# Side-chain replacements in a minibinder against a Cupriavidus DUF2796 protein

The surface covered by the binder consists mainly of a set of β-strands and an adjoining loop, with a few helical residues near the target's N-terminus. It mixes small nonpolar side chains with amides and carboxylates. The target is a DUF2796 domain-containing protein from Cupriavidus, possibly represented here by a single domain, and the binder is a helical miniprotein of 64 residues.

Target sequence: MYSLLPRLLSAIALVATTLAGHAHAAEPHVHGQATLDVAVEGPVLSIALASPLDNVFGFERLPRTDAERAKVRQATATLRDGAALFRPSPEADCRLEAAQVHFGKLHHGLTGEGEAPHGQPQAGHQHADLDADYRFRCARPEALRSLEVRVFRLFPGVSRIAAQLAAETRQSGATLTPAQPRLRW

Starting binder sequence: NDDDEVERIEAALRFLLIFVRRMRRALRRSGDPAAEAAIRILELLEIFLESMLSFLAEIRRRSQ

Backbone model:
Amino acid sequence: MYSLLPRLLSAIALVATTLAGHAHAAEPHVHGQATLDVAVEGPVLSIALASPLDNVFGFERLPRTDAERAKVRQATATLRDGAALFRPSPEADCRLEAAQVHFGKLHHGLTGEGEAPHGQPQAGHQHADLDADYRFRCARPEALRSLEVRVFRLFPGVSRIAAQLAAETRQSGATLTPAQPRLRW
Amino acid sequence: NDDDEVERIEAALRFLLIFVRRMRRALRRSGDPAAEAAIRILELLEIFLESMLSFLAEIRRRSQ
């Protein structure tokens, strides 16, 4: 009477958890790749973007030149402009309510906000990631059927986005590219 | 039927994955050193959920 499927899933989960427990606890860090989590909860559309800093700055350290500092300022302003990055179905009449951008361990050095890093700086090349969270409120959420992702145009360093969608009527995953930049549901 | 059940399981795992990622990112942004252990647990859970979703997608493909 008992299915073998739950037992197999449990055994695979134990093996995966054991292997993952000995790896770095950091997100996969593949240049050119980013992740996008999209959730629809009533009239609220929540979007979470995660990316290596290299995709948006072209480096993963503090800026050293005036050109690099200008790049950081411009990229930061673009990342904060969620309505320029993401276009929900126009018929849903969505408006951006909030945008938060965090540059991980480099956040304090880039922005002057938050706590200064403790300990000695590590020498050499360090991987660093950003997290950006966006909240839209939609006047007509029943008309929300797609999300156009304009990240590829504004940040050419991003070539692929692994997207996840959780909505009341549909849950799915998709790989977005510059040629196919739309998440549909 | 079995296809509907697998779809419901996938939907639940996907919703949980998004929730886990949102919590982990919120804790990381807080900068609270007391949250470090919770962040690590959520990272492991994220990897587990990603693996489960990949496995279920493979099972569904083979049953087609």

All structures and effects on binding described here are computed predictions, not measurements. Each round makes one or two replacements in the working design, meaning the best binder up to that point, and is judged against it.

## Round 1: A11G/R28E

A11G/R28E removes a methyl group and reverses a charge in the binder's first helix. The starting design has no reliable placement on the target, so neither old residue has a known partner. Compared with the start, the computed outcome is flat for binding.

The variant also lacks a dependable pose, so the result says little about either position. The starting sequence remains the working design.

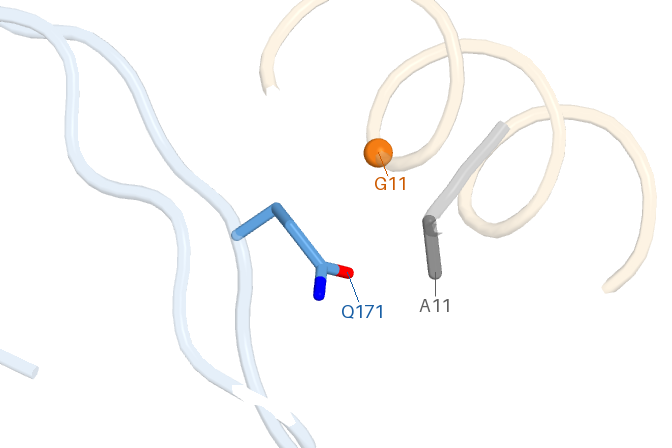
A11G near target Q171, with the old side chain in gray, the new one in orange and the target in blue. Only one of the repeated predictions is pictured each time, with dashes for its possible hydrogen bonds; a bond that most other predictions lack is treated as absent in the text.

## Round 2: F15R/F19Y

F15R/F19Y replaces two phenylalanines a turn apart on the first helix, again with no established contacts. The pair is predicted to improve binding and becomes the working design.

Binder R15 brushes target A166, A167 and E168, while Y19 finds no consistent partner. Making this greasy patch more polar may help the helix settle into one orientation, but such light contacts do not explain the gain, and the two replacements cannot be separated.

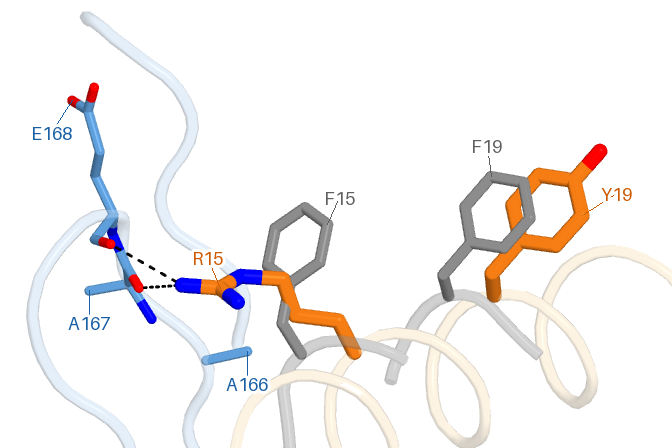
F15R/F19Y with target A166, A167 and E168.

## Round 3: A11L

A11L enlarges a first-helix alanine that now rests against target Q171. It leaves the binder's predicted hold on the target tighter, and is carried forward.

The leucine keeps that contact and extends to target A166 and T169, whose methyl groups suit a nonpolar neighbour. The gain comes even though binder I18 leaves target A166, and binder R22 and R28 lose salt bridges to target E41 and D131, respectively. Fuller packing beside the loop appears to outweigh those losses.

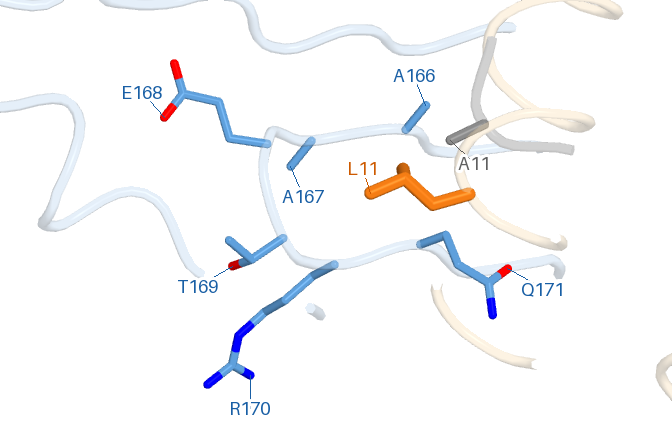
A11L with the target segment from A166 to Q171.

## Round 4: R29F

R29F puts an aromatic ring late in the first helix, where the arginine lies against target H102 and forms salt bridges with D131 and D133. Against the working design, the computed effect on binding is negative, and the replacement is dropped.

The ring touches target Q100, V101, H102, D131 and D133, but the binder shifts. Binder R22 and R24 gain salt bridges to target E41 and D131, respectively, and binder R25 meets target A48. Meanwhile, binder L11 loses target A166 and T169, and binder R14 loses its hydrogen bond to target Q171. Accommodating the rigid ring probably costs more at the loop than the new contacts return.

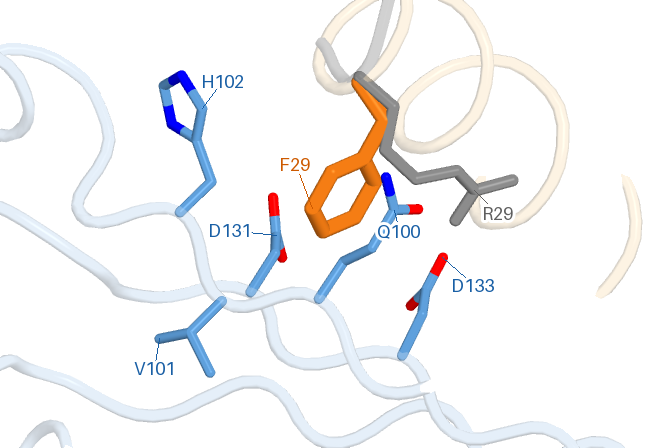
R29F with target Q100, V101, H102, D131 and D133, the old binder superimposed on the new pose.

## Round 5: R25K/E43Q

R25K/E43Q alters both helices. Binder R25 hydrogen-bonds to target T35, pairs with D37 and D131, and packs against D131, whereas binder E43, in the second helix, has no regular partner. Together the replacements improve modelled binding, and both are kept.

The lysine still lies against target D131 but forms its salt bridge with D133, and binder Q43 remains out of contact. Elsewhere, binder E7 gains a hydrogen bond to target Q171, binder E10 packs on the same glutamine, and binder S51 meets target V15. The helix may be better seated overall, although neither replacement can be credited alone.

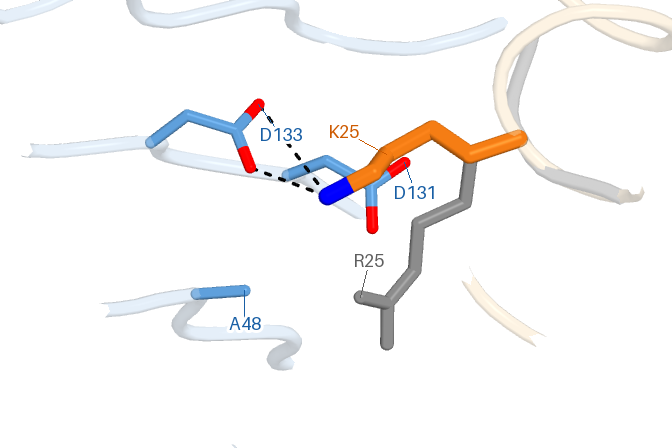
R25K with target A48, D131 and D133, the old binder overlaid on the new pose.

## Round 6: E10L/M23L

E10L/M23L introduces two leucines into the first helix. Binder E10 both hydrogen-bonds to and packs against target Q171, while binder M23 makes no lasting contact. The predicted hold becomes tighter, and this variant is the new working design.

Binder L10 preserves the packing without the hydrogen bond, and L23 stays clear of the target. An exposed hydrogen bond competes with water and may be worth little, while leucine favours helices and could steady the binder from either position. The contacts do not show which replacement matters.

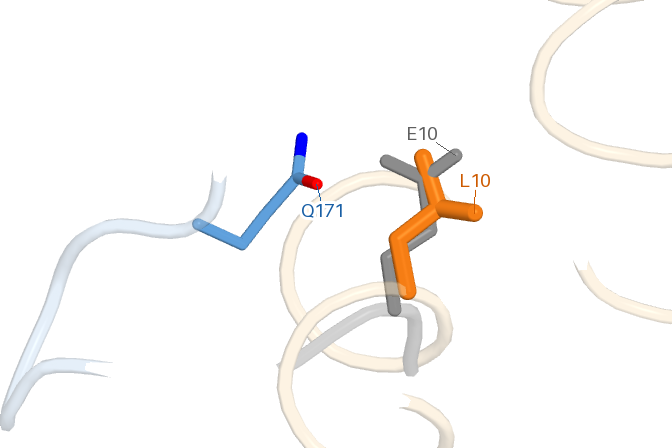
E10L beside target Q171.

## Round 7: L10I/R22I

L10I/R22I places two isoleucines in the first helix. Binder L10 lies against target Q171, and binder R22 only grazes target A39, E41 and S46. The computed outcome is strongly negative for binding, and the pair is discarded.

The binder no longer has a reliable pose. Isoleucine branches close to the backbone and may fit poorly at either site, and removing the arginine takes a positive charge away from an acidic surface. Either replacement, or both, could be responsible.

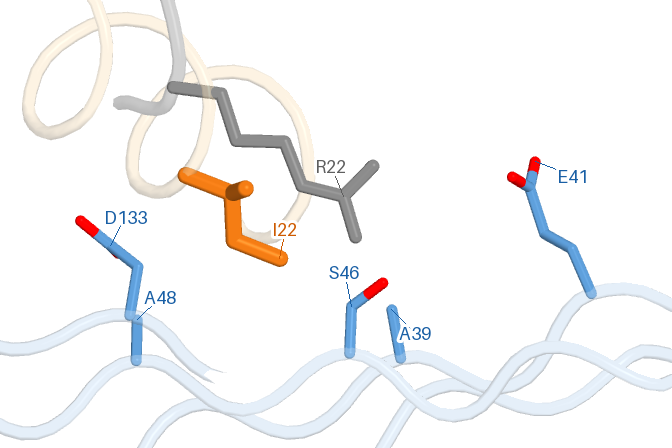
R22I with target A39, E41, S46, A48 and D133.

## Round 8: I47A

I47A trims a second-helix residue that has no persistent contact with the target. It makes little difference to predicted binding and is not adopted.

The alanine has no partner either, suggesting that the interface does not need bulk here.

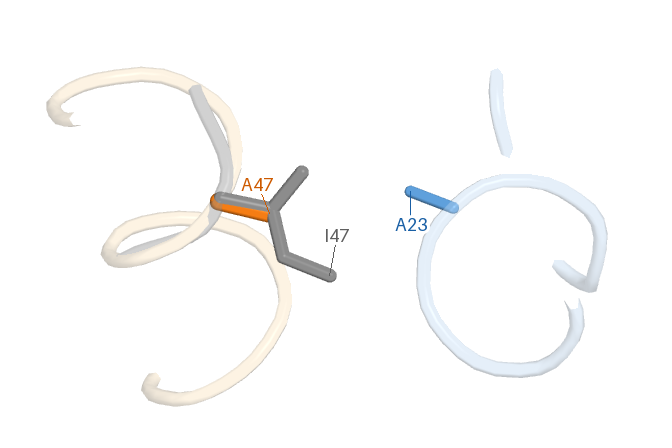
I47A near target A23, with the old binder superimposed on the new pose.

## Round 9: E5R

E5R reverses a charge near the start of the first helix, where the glutamate just reaches target L4. The modelled hold stays about as it was, as does the working design.

The arginine makes no regular contact, so the original touch is probably incidental.

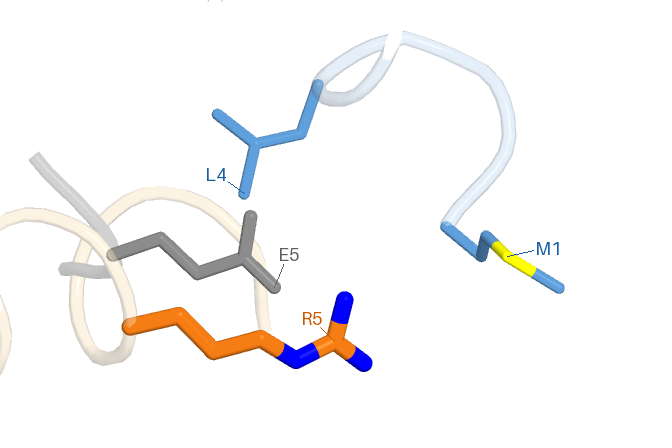
E5R with target M1 and L4.

## Round 10: N1S/F55Q

N1S/F55Q changes the binder's first residue, which has no target partner, and a second-helix phenylalanine that skims target L14. Relative to the working design, the computed result is neutral, and neither replacement is retained.

Both new residues lack stable contacts. Giving up the ring at no apparent cost suggests that its approach to the target helix contributes little.

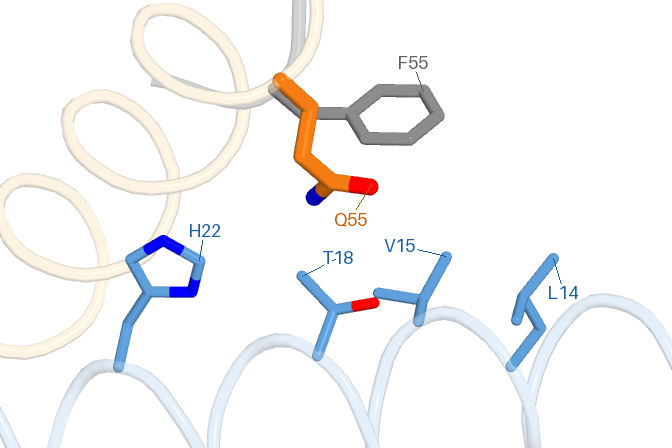
F55Q with target L14, V15, T18 and H22.

## Round 11: E5V/F48I

E5V/F48I replaces two marginal contacts, binder E5 with target L4 and binder F48, in the second helix, with target I12. The pair does not appreciably move predicted binding and is set aside.

Neither new side chain engages the target, again implying that its N-terminal region is peripheral to the interface.

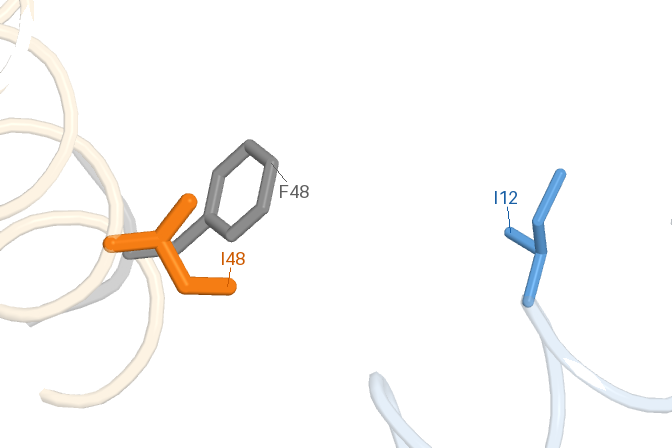
F48I near target I12.

## Round 12: L10M/R29Q

L10M/R29Q acts at both ends of the first helix's contact face. Binder L10 packs against target Q171, while binder R29 rests on target H102 and pairs with D133. The expected hold is essentially unchanged, so the working design stands.

The methionine still meets target Q171, and the glutamine keeps H102 but gives up the salt bridge. Unless the two effects cancel, the charge at binder position 29 is dispensable. The phenylalanine of round 4 then more likely suffers from its shape than from its neutrality.

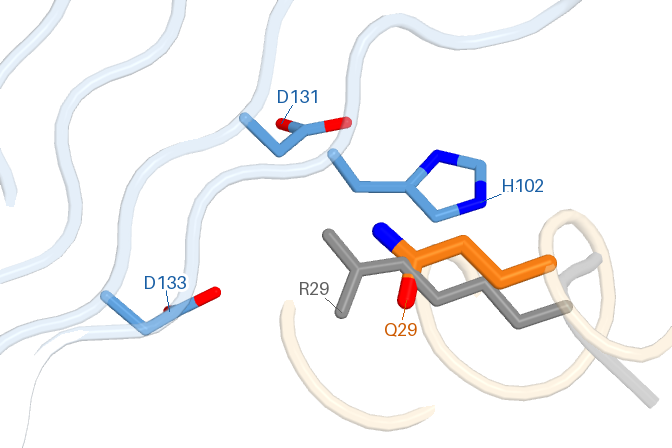
R29Q with target H102, D131 and D133.

## Round 13: L11S

L11S puts a small polar residue in place of the binder leucine that contacts target A166, T169 and Q171. The computed effect is sharply negative for binding, and the leucine stays.

No dependable pose remains. Serine cannot cover the same nonpolar surface and is a weaker helix former. Since alanine supports a pose in an earlier working design, the hydroxyl may add a penalty beyond the loss of size. Together with round 3, this points to position 11 as a hydrophobic anchor.

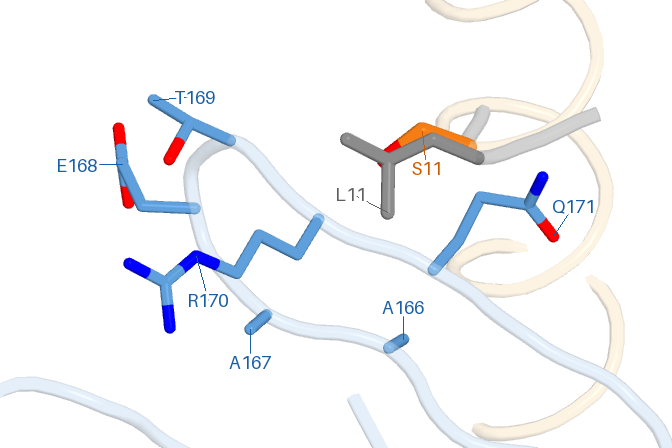
L11S with target residues A166 through Q171.

## Round 14: E5I

E5I places a branched hydrophobic residue where the binder glutamate lightly touches target L4. Predicted binding scarcely moves, and the replacement is not taken up.

Like arginine and valine, isoleucine finds no consistent partner here, so the position seems indifferent to side-chain chemistry.

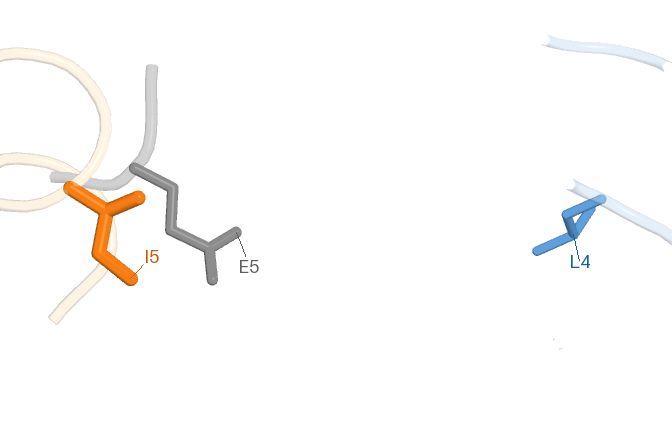
E5I near target L4.

## Round 15: E7N/R21K

E7N/R21K changes two polar contacts of the first helix. Binder E7 hydrogen-bonds to target Q171, and binder R21 both packs against and forms a salt bridge with target D37. The modelled hold is much as before, and the working design is unchanged.

The asparagine keeps the bond to target Q171 and adds one to the backbone of T169, although binder R14 no longer packs on target Q171. The lysine reproduces both interactions with target D37. Preserving each residue's role plausibly explains the even result.

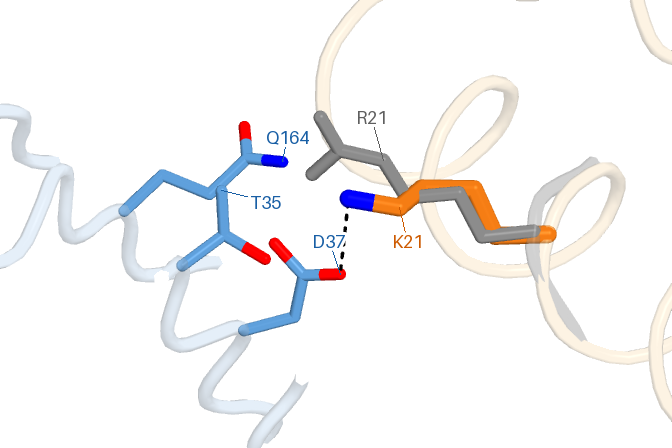
R21K with target T35, D37 and Q164.

## Round 16: R21I

R21I removes the positive charge from the binder residue that lies against target D37 and pairs with it. The computed outcome is heavily negative for binding, and the arginine is retained.

The isoleucine still touches target D37 but cannot form a salt bridge, and the pose shifts. Binder I18 gains target A166, but binder E7, R14 and K25 lose their respective interactions with target Q171, S172 and D133. The ion pair probably helps keep the whole helix in register.

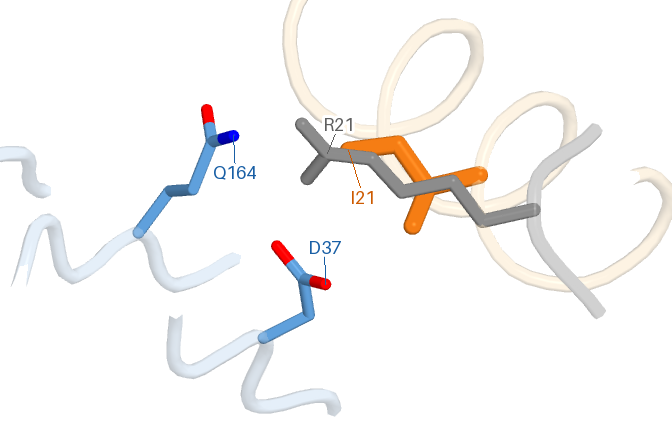
R21I with target D37 and Q164.

## Round 17: E5F/R21N

E5F/R21N combines an aromatic residue at the binder's faint contact with target L4 and a short amide in place of the arginine paired with target D37. The pair greatly impairs predicted binding and is rejected.

The phenylalanine has no steady partner, and the asparagine hardly reaches target D37. Binder K25 switches its salt bridge from target D133 to D131, and binder I47 meets target A23. The replacements are not tested separately, but the tolerance of position 5 makes R21N the likelier cause. Polarity alone apparently cannot substitute for a long, positively charged side chain.

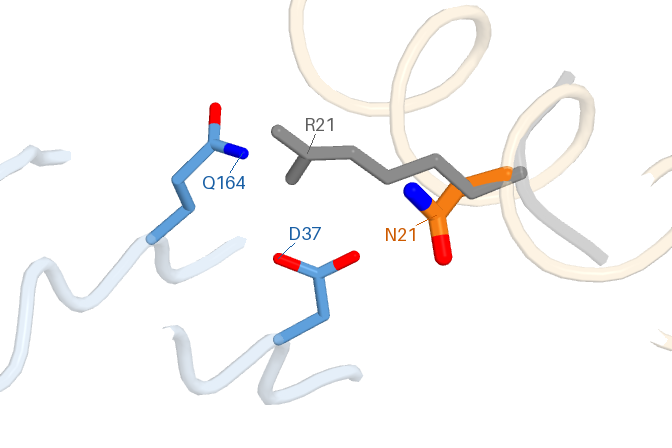
R21N with target D37 and Q164.

## The resulting design and what the target favours

The best design overall is that of round 6, carrying E10L/A11L/F15R/F19Y/M23L/R25K/E43Q. It has a confidently modelled interface and is predicted to bind far better than the start.

Final binder sequence: NDDDEVERILLALRRLLIYVRRLRKALRRSGDPAAEAAIRILQLLEIFLESMLSFLAEIRRRSQ

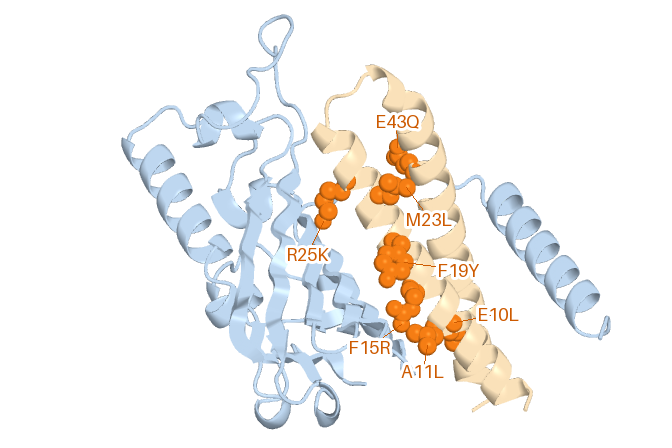
The final complex, with the target in pale blue, the binder in pale orange and side chains that differ from the start as orange spheres.

The predictions favour an interface carried by one face of the binder's first helix. At the loop end, they call for a sizeable hydrophobic residue such as leucine at position 11, against target A166, T169 and Q171. Target Q171 is also met by leucine or methionine at binder position 10 and by a hydrogen-bonding residue at position 7. Binder R14 hydrogen-bonds to target Q164 and Q171 and packs on S172, though it is never varied. In the final model, binder R15 bonds to the backbone of target A167, and binder Y19 to target E41.

Further along, the favoured chemistry is basic. Binder position 21 needs arginine or lysine to pair with target D37, on which binder I18 also packs. Binder K25, R28 and R29 address target D131 and D133, although a flexible, neutral glutamine against target H102 seems sufficient at position 29.

The predictions argue against serine at binder position 11, an uncharged residue at 21, phenylalanine at 29, and isoleucines at 10 and 22 together. The replacements tried at positions 1, 47, 48 and 55 have little computed effect, and position 5 appears similarly tolerant. What this surface chiefly rewards in the models is nonpolar packing beside its loop, combined with a positive charge that reaches target D37.